The flagellar secretion chaperone FliS from Bacillaceae poses a problem of mixed chemistry: its helices display greasy and aromatic side chains right beside polar and charged ones. A binder has to cover the former while leaving the latter a partner or access to water.

The target sequence is: MEFLTEEAVYKKTPQQLTALLYEGLINSLEEAIASTKKGDYIHANKRLQKANDILRRLGVGLKYDAGIIAHQLDALYNYMAERLIDANVKKDVAMMEEVLTIAKDIANAWNEALKKQPTTNVAAKKAAAYEQFIMTE

The starting design is a helical minibinder of 69 residues: MSPLEREARRIIERFLNGEISEEEFEREADDFIEAAIKEAKKNGNKDAIRALVEFIIGLIIYLALYYYN

Predicted complex (target, then binder):
Amino acid sequence: MEFLTEEAVYKKTPQQLTALLYEGLINSLEEAIASTKKGDYIHANKRLQKANDILRRLGVGLKYDAGIIAHQLDALYNYMAERLIDANVKKDVAMMEEVLTIAKDIANAWNEALKKQPTTNVAAKKAAAYEQFIMTE
Amino acid sequence: MSPLEREARRIIERFLNGEISEEEFEREADDFIEAAIKEAKKNGNKDAIRALVEFIIGLIIYLALYYYN
């Protein structure tokens, strides 16, 4: 019973996992901005590295689930990652805030889309396959 | 509305209205994204960034309404 209960709690659709990754991205960017403003560049760099790891994971997930928009979303994620690398080198808060605004806008659109999506067996099947794929790393 | 934002809307609307196929849309979207990213990499080109975001939001809305409804 505990294994089934724990598995059910941790099982998420690819869309729900994407929403969690957006939340982590936003939090990491907010921490990086605050740290950069305080001159804590070591902590800011750590947060920006985490943000770029999340963007990479978002891009990997697209290859299997995003359909016709996978290429366009991947291009946006790569742009955001490159922008954050440049922002970190320059300690440029405005560039970080630019990426944060993008992340918030797409996360809001994604979360609004999830509210309109009913639960389906297709989503459960995709979540199981996606979860198994990311576990082999 | 900037020229890039107007182009983003035009591409999304033509796709959603069935005026262009998925294959034609993919080509137009790739060309648009490449151009918009090139412009966004120029410092201070916030119009290009807004256009990119509007385009992606339109695609996310399409997925929600078309594939998961």
């Amino acid at each position: 019973m505990e294994f089934l209960t724990e598995e059910a709690v941790y099982k998420k659709t690819p869309q729900q996992l994407t929403a969690l990754l957006y939340e982590g991205l936003i939090n990491s960017l907010e921490e990086a901005i605050a740290s950069t403003k305080k001159g804590d560049y070591i902590h800011a760099n750590k947060r920006l590295q985490k943000a770029n790891d999340i963007l990479r994971r978002l891009g990997v997930g697209l290859k299997y689930d995003a359909g016709i928009i996978a290429h366009q979303l991947d291009a946006l994620y790569n742009y955001m990652a490159e922008r954050l690398i440049d922002a970190n080198v320059k300690k440029d808060v405005a560039m970080m805030e630019e990426v944060l605004t993008i992340a918030k806008d797409i996360a809001n659109a994604w979360n609004e889309a999830l509210k309109k999506q009913p639960t389906t067996n297709v989503a459960a099947k995709k979540a199981a396959a996606y979860e198994q794929f990311i576990m082999t790393e | 509305m900037s020229p890039l934002e107007r182009e983003a809307r035009r591409i999304i609307e033509r796709f959603l209205n069935g005026e262009i196929s998925e294959e034609e849309f993919e080509r137009e979207a790739d060309d648009f994204i490449e151009a918009a990213i090139k412009e966004a990499k120029k410092n201070g080109n916030k119009d290009a960034i807004r256009a990119l975001v509007e385009f992606i939001i339109g695609l996310i809305i399409y997925l929600a309404l078309y594939y998961y409804n």

All structures here, and every call on whether binding rises or falls, come from computation and have not been checked by experiment. Each step mutates the baseline, meaning the best design so far.

Problem: What does F15M/A40Y do in the binder's first and second helices?

Solution: It underperforms in silico. Originally, binder Phe15 rests on target Ile68 and binder Ala40 on target Tyr79. The mutant yields no reliable model of the complex, so neither mutation can be singled out.

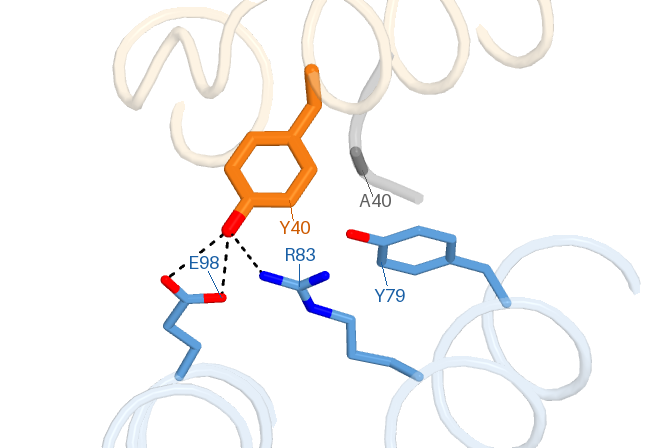
A40Y is shown with the old side chain in gray, the new one in orange, and target Tyr79, Arg83 and Glu98 in blue. The close-ups each come from a single predicted structure, whose polar contacts are dashed; some don't hold up in repeat predictions, and the text doesn't count them.

Problem: How does I60Y fare in the third helix?

Solution: In silico, it underperforms the baseline. Binder Ile60 nestles against target Ile106, Ala109 and Trp110. Tyrosine leaves Ala109, reaches target Leu73 and hydrogen bonds to target Tyr22 and Tyr77. Those bonds may not repay the cost of fitting a large polar ring into a greasy spot.

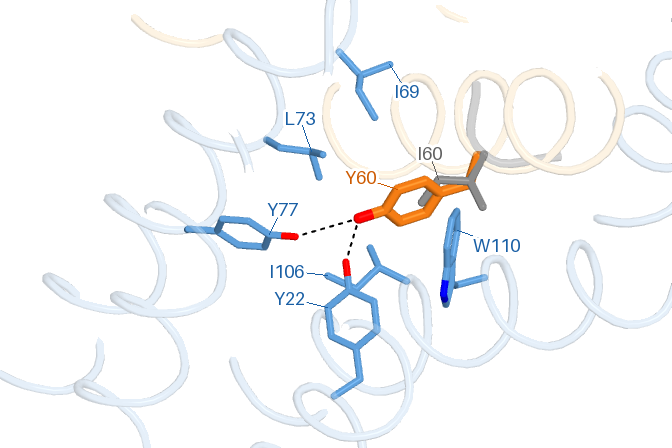
I60Y, with the old binder overlaid on the new pose, appears among target Tyr22, Leu73, Tyr77, Ile106 and Trp110.

Problem: What about V53Y/A64L, also in the third helix?

Solution: The pair underperforms badly in silico. Binder Val53 lies against target Ile102 and Asp105, while binder Ala64 grazes target Ala113. Both replacements are larger, so crowding is plausible, but there is no trustworthy pose to check.

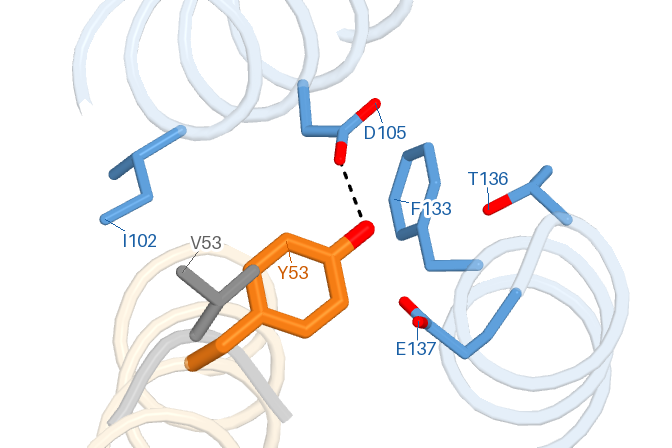
V53Y is drawn with target Ile102, Asp105, Phe133, Thr136 and Glu137.

Problem: What follows from I33T/I49L, in the second and third helices?

Solution: This design outperforms in silico and becomes the baseline. Binder Thr33 touches target Gln72 as isoleucine did, while binder Leu49 keeps target Glu98 and Ile102 and adds Tyr79. Among other shifts, binder Arg50 gains a salt bridge to target Asp105. Either mutation could be responsible.

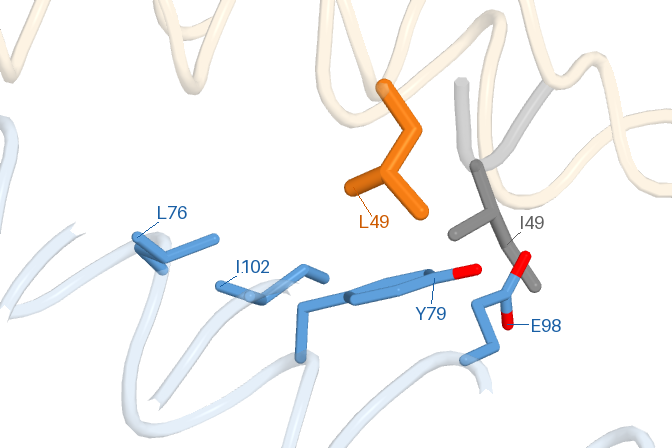
I49L is shown with target Leu76, Tyr79, Glu98 and Ile102.

Problem: How does the third helix take L52F?

Solution: The mutant outperforms in silico and is carried forward. Binder Leu52 only brushes target Leu76, whereas phenylalanine settles against both Ala75 and Leu76. The ring probably fills spare hydrophobic space, outweighing losses such as the contacts of binder Ile37 and Ala40 with target Tyr79.

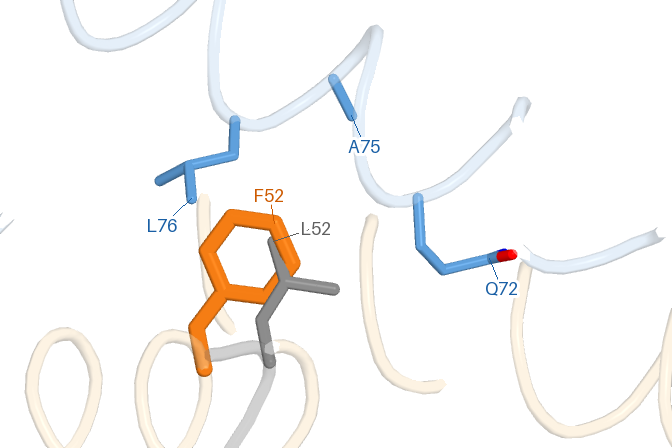
L52F appears beside target Gln72, Ala75 and Leu76.

Problem: What happens with E22F/L59F, in the second and third helices?

Solution: It underperforms by a wide margin in silico. Binder position 22 touches target Ile68 either way. Binder Phe59 keeps target Ile69 but trades Gln72 for Ile68, which binder Phe25 no longer reaches. The rings may be competing for one small patch.

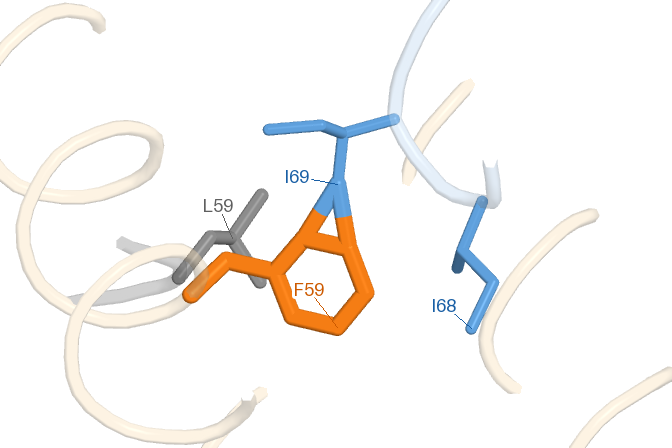
L59F, with the old binder overlaid on the new pose, is drawn with target Ile68 and Ile69.

Problem: What is the effect of A29V in the second helix?

Solution: Valine strongly underperforms in silico. Like alanine, it contacts target Gln72, but binder Phe52 loses target Ala75. A branched side chain may wedge the helices apart, though the contacts change little for so large a drop.

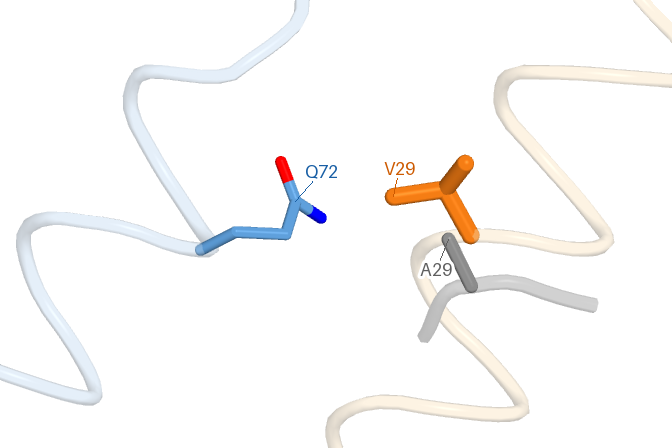
A29V is shown next to target Gln72.

Problem: Where does L49W, in the third helix, lead?

Solution: It underperforms heavily in silico. Binder Trp49 hydrogen bonds to target Tyr79 but gives up leucine's contacts with target Glu98 and Ile102. The salt bridge from binder Arg50 to target Asp105 also disappears, suggesting that the bulky indole disturbs its neighborhood.

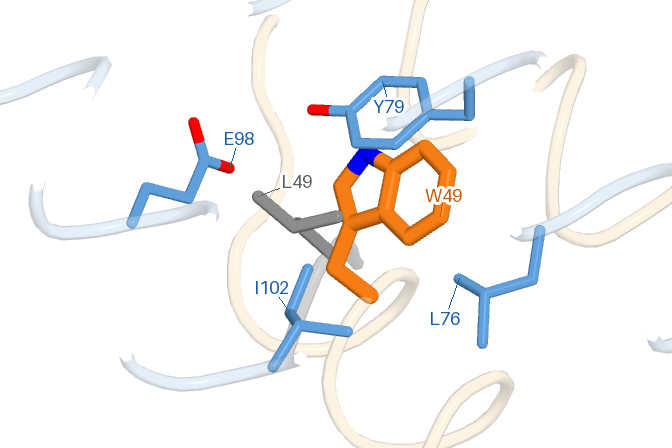
L49W appears with target Leu76, Tyr79, Glu98 and Ile102.

Problem: And L49I at the same position?

Solution: It roughly ties in silico, so leucine stays. Isoleucine retains target Tyr79 and, like tryptophan, loses Glu98 and Ile102, so moderate size may matter more than those contacts. The tie hints that binder Thr33 contributed to the earlier gain, although the background now differs.

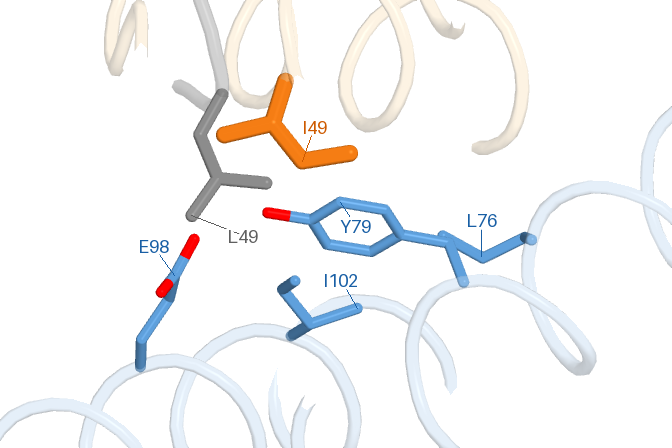
L49I is drawn among target Leu76, Tyr79, Glu98 and Ile102.

Problem: What does D30Q/T33L do in the second helix?

Solution: In silico, the pair underperforms severely. Binder Asp30 hydrogen bonds to target His71 and Gln72, whereas the longer glutamine finds no lasting partner. Binder Leu33 presses on target Gln72, which threonine only skims in this baseline. The lost bonds are a plausible cause, but leucine's bulk could also contribute.

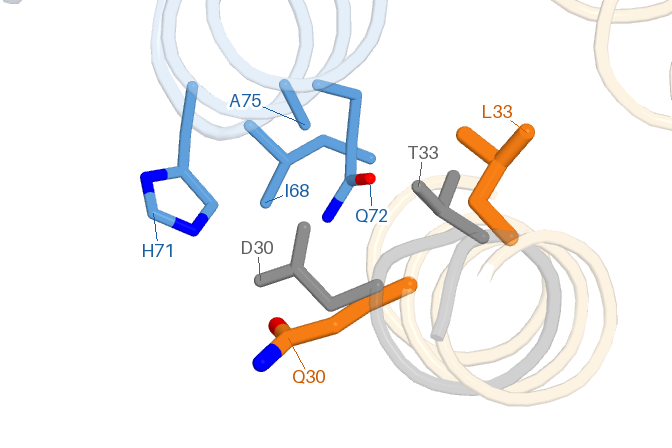
D30Q/T33L is shown with target Ile68, His71, Gln72 and Ala75.

Problem: How does F52Y, adding a hydroxyl in the third helix, compare?

Solution: It greatly underperforms in silico. Binder Tyr52 hydrogen bonds to the backbone of target Gln72 and Leu76 and still leans on Leu76, but loses target Ala75. Helical backbone usually has hydrogen bond partners already, so the hydroxyl probably earns little for leaving water.

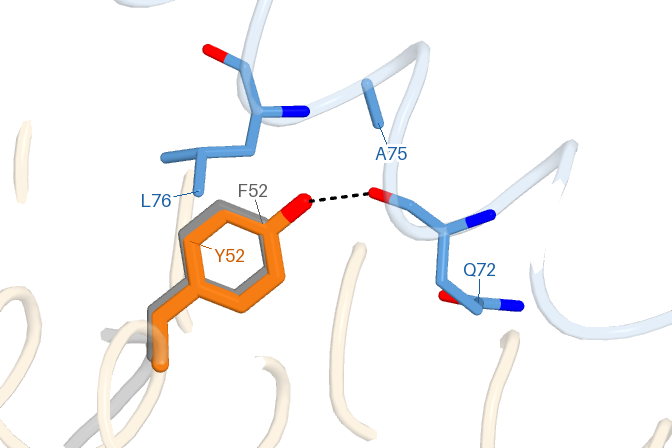
F52Y appears against target Gln72, Ala75 and Leu76.

Problem: What comes of A29V/I57L, across the second and third helices?

Solution: This combination underperforms sharply in silico. In the baseline, binder Ala29 meets target Gln72 and binder Ile57 meets target Ala109, but the mutant cannot be placed with confidence. Since A29V alone causes a large drop, this step says little about leucine.

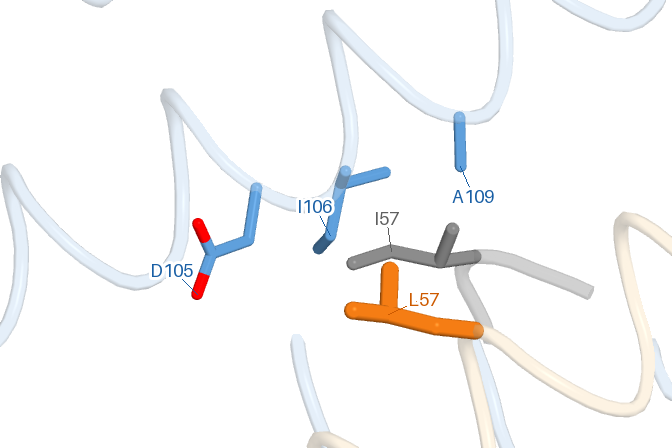
I57L is drawn with target Asp105, Ile106 and Ala109.

Problem: How does the polar mutation A29N fare in the second helix?

Solution: Asparagine underperforms in silico. It still touches target Gln72, but binder Ile37 and Phe52 both lose target Ala75. Together with valine, this suggests that there is little room for more than alanine's methyl group.

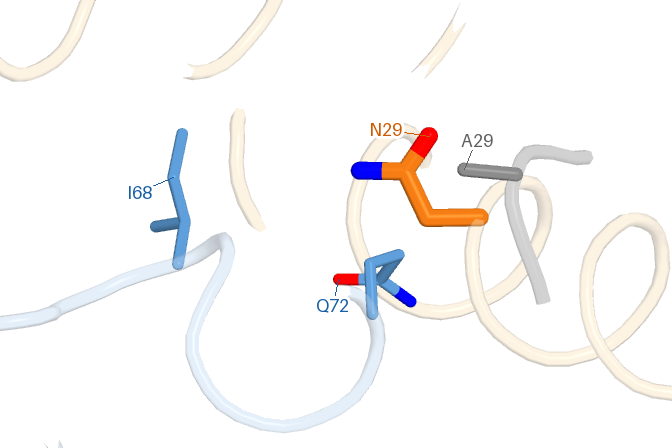
A29N is shown near target Ile68 and Gln72.

Problem: What does I57M change in the third helix?

Solution: Methionine outperforms in silico and joins the baseline. It keeps isoleucine's contact with target Ala109 and also lies along Asp105, perhaps because a flexible, unbranched chain follows the surface better. Binder Leu65 and Tyr66 also pick up target Ala113 and Lys126, respectively.

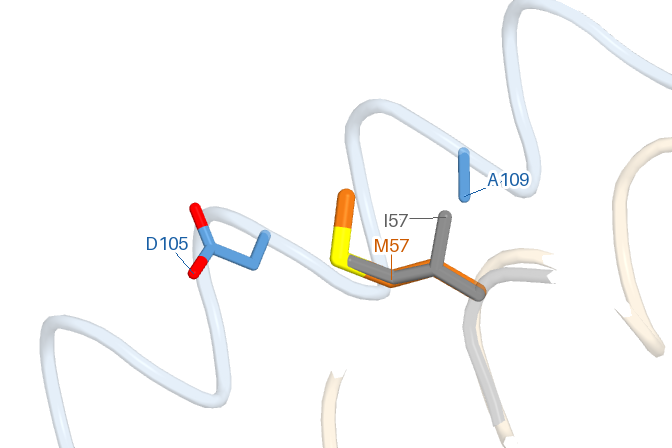
I57M appears beside target Asp105 and Ala109.

Problem: What about L16V/F25R, in the first and second helices?

Solution: The design underperforms steeply in silico. Binder Leu16 sits against target Ala129, Tyr130 and Phe133, while the shorter valine hardly reaches Tyr130. Binder Phe25 covers target Ile68, but arginine makes no stable contact. Both mutations remove hydrophobic packing, so either could explain the drop.

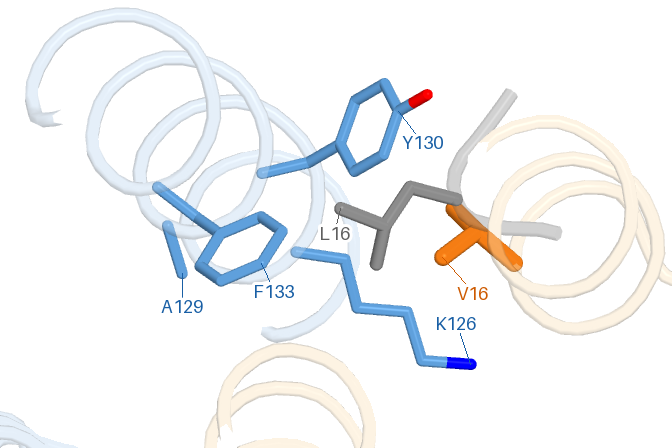
L16V is drawn with target Lys126, Ala129, Tyr130 and Phe133.

Problem: How does E34D play out in the second helix?

Solution: It performs about level in silico and is not kept. Neither acid at binder position 34 holds a contact with the target, which likely explains the indifference.

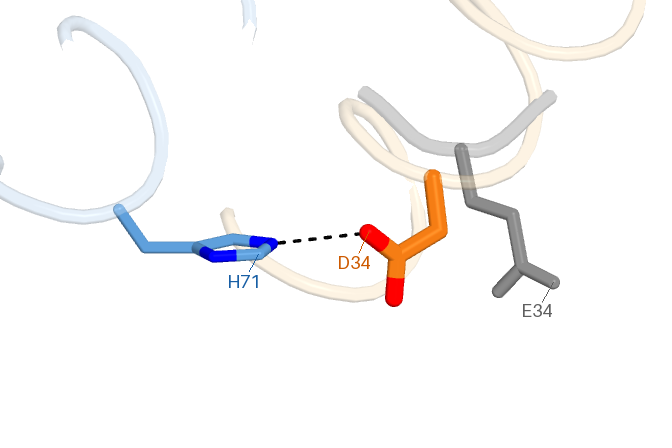
E34D is shown with target His71.

Problem: What happens when D30N removes a charge from the second helix?

Solution: The result is on par in silico, and aspartate stays. Both residues hydrogen bond to target Gln72, and asparagine also rests against target His71. A short polar side chain therefore seems to matter more here than charge.

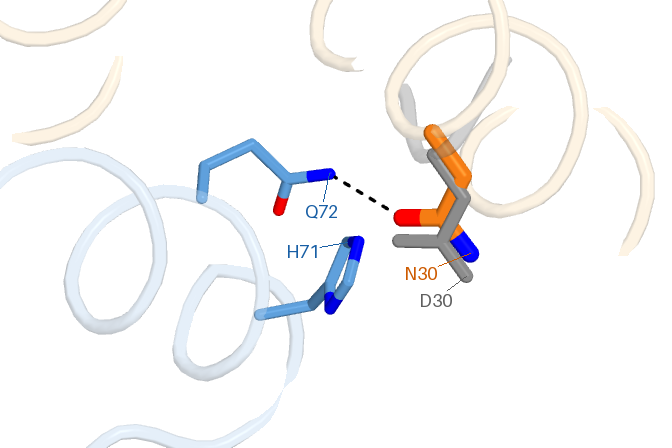
D30N appears with target His71 and Gln72.

The best design overall carries I33T/I49L/L52F/I57M and far outperforms the start in silico, with a confidently predicted interface. Its sequence is: MSPLEREARRIIERFLNGEISEEEFEREADDFTEAAIKEAKKNGNKDALRAFVEFIMGLIIYLALYYYN

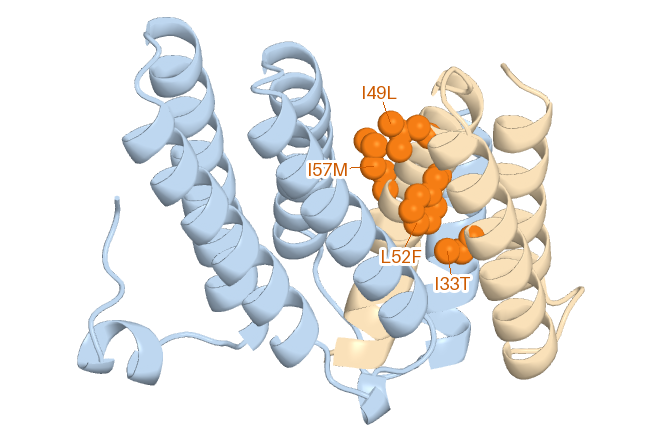
The final complex shows the target in pale blue and the binder in pale orange, with side chains that differ from the start as orange spheres.

The predictions favor a binder whose third helix lays well-fitted hydrophobic side chains along FliS. That means leucine or isoleucine at binder position 49 beside target Tyr79, phenylalanine at 52 over target Ala75 and Leu76, methionine at 57 along target Asp105 and Ala109, and isoleucine at 60 against target Ile106 and Trp110.

Around target Gln72, they favor a tiny alanine at binder position 29 and a short hydrogen bonding residue, aspartate or asparagine, at 30. Support for binder Thr33, and for Leu16 and Phe25 covering target Phe133 and Ile68, comes only from paired mutations. Binder Lys41 and Arg50 add modelled salt bridges to target Glu82 and Asp105, though no step mutates them.

The predictions disfavor enlarging binder Ala29, putting tryptophan at 49 and putting tyrosine at 52 or 60. Each of those aromatic mutations gains hydrogen bonding yet lowers predicted binding, which suggests that a snug nonpolar fit counts for more along this surface.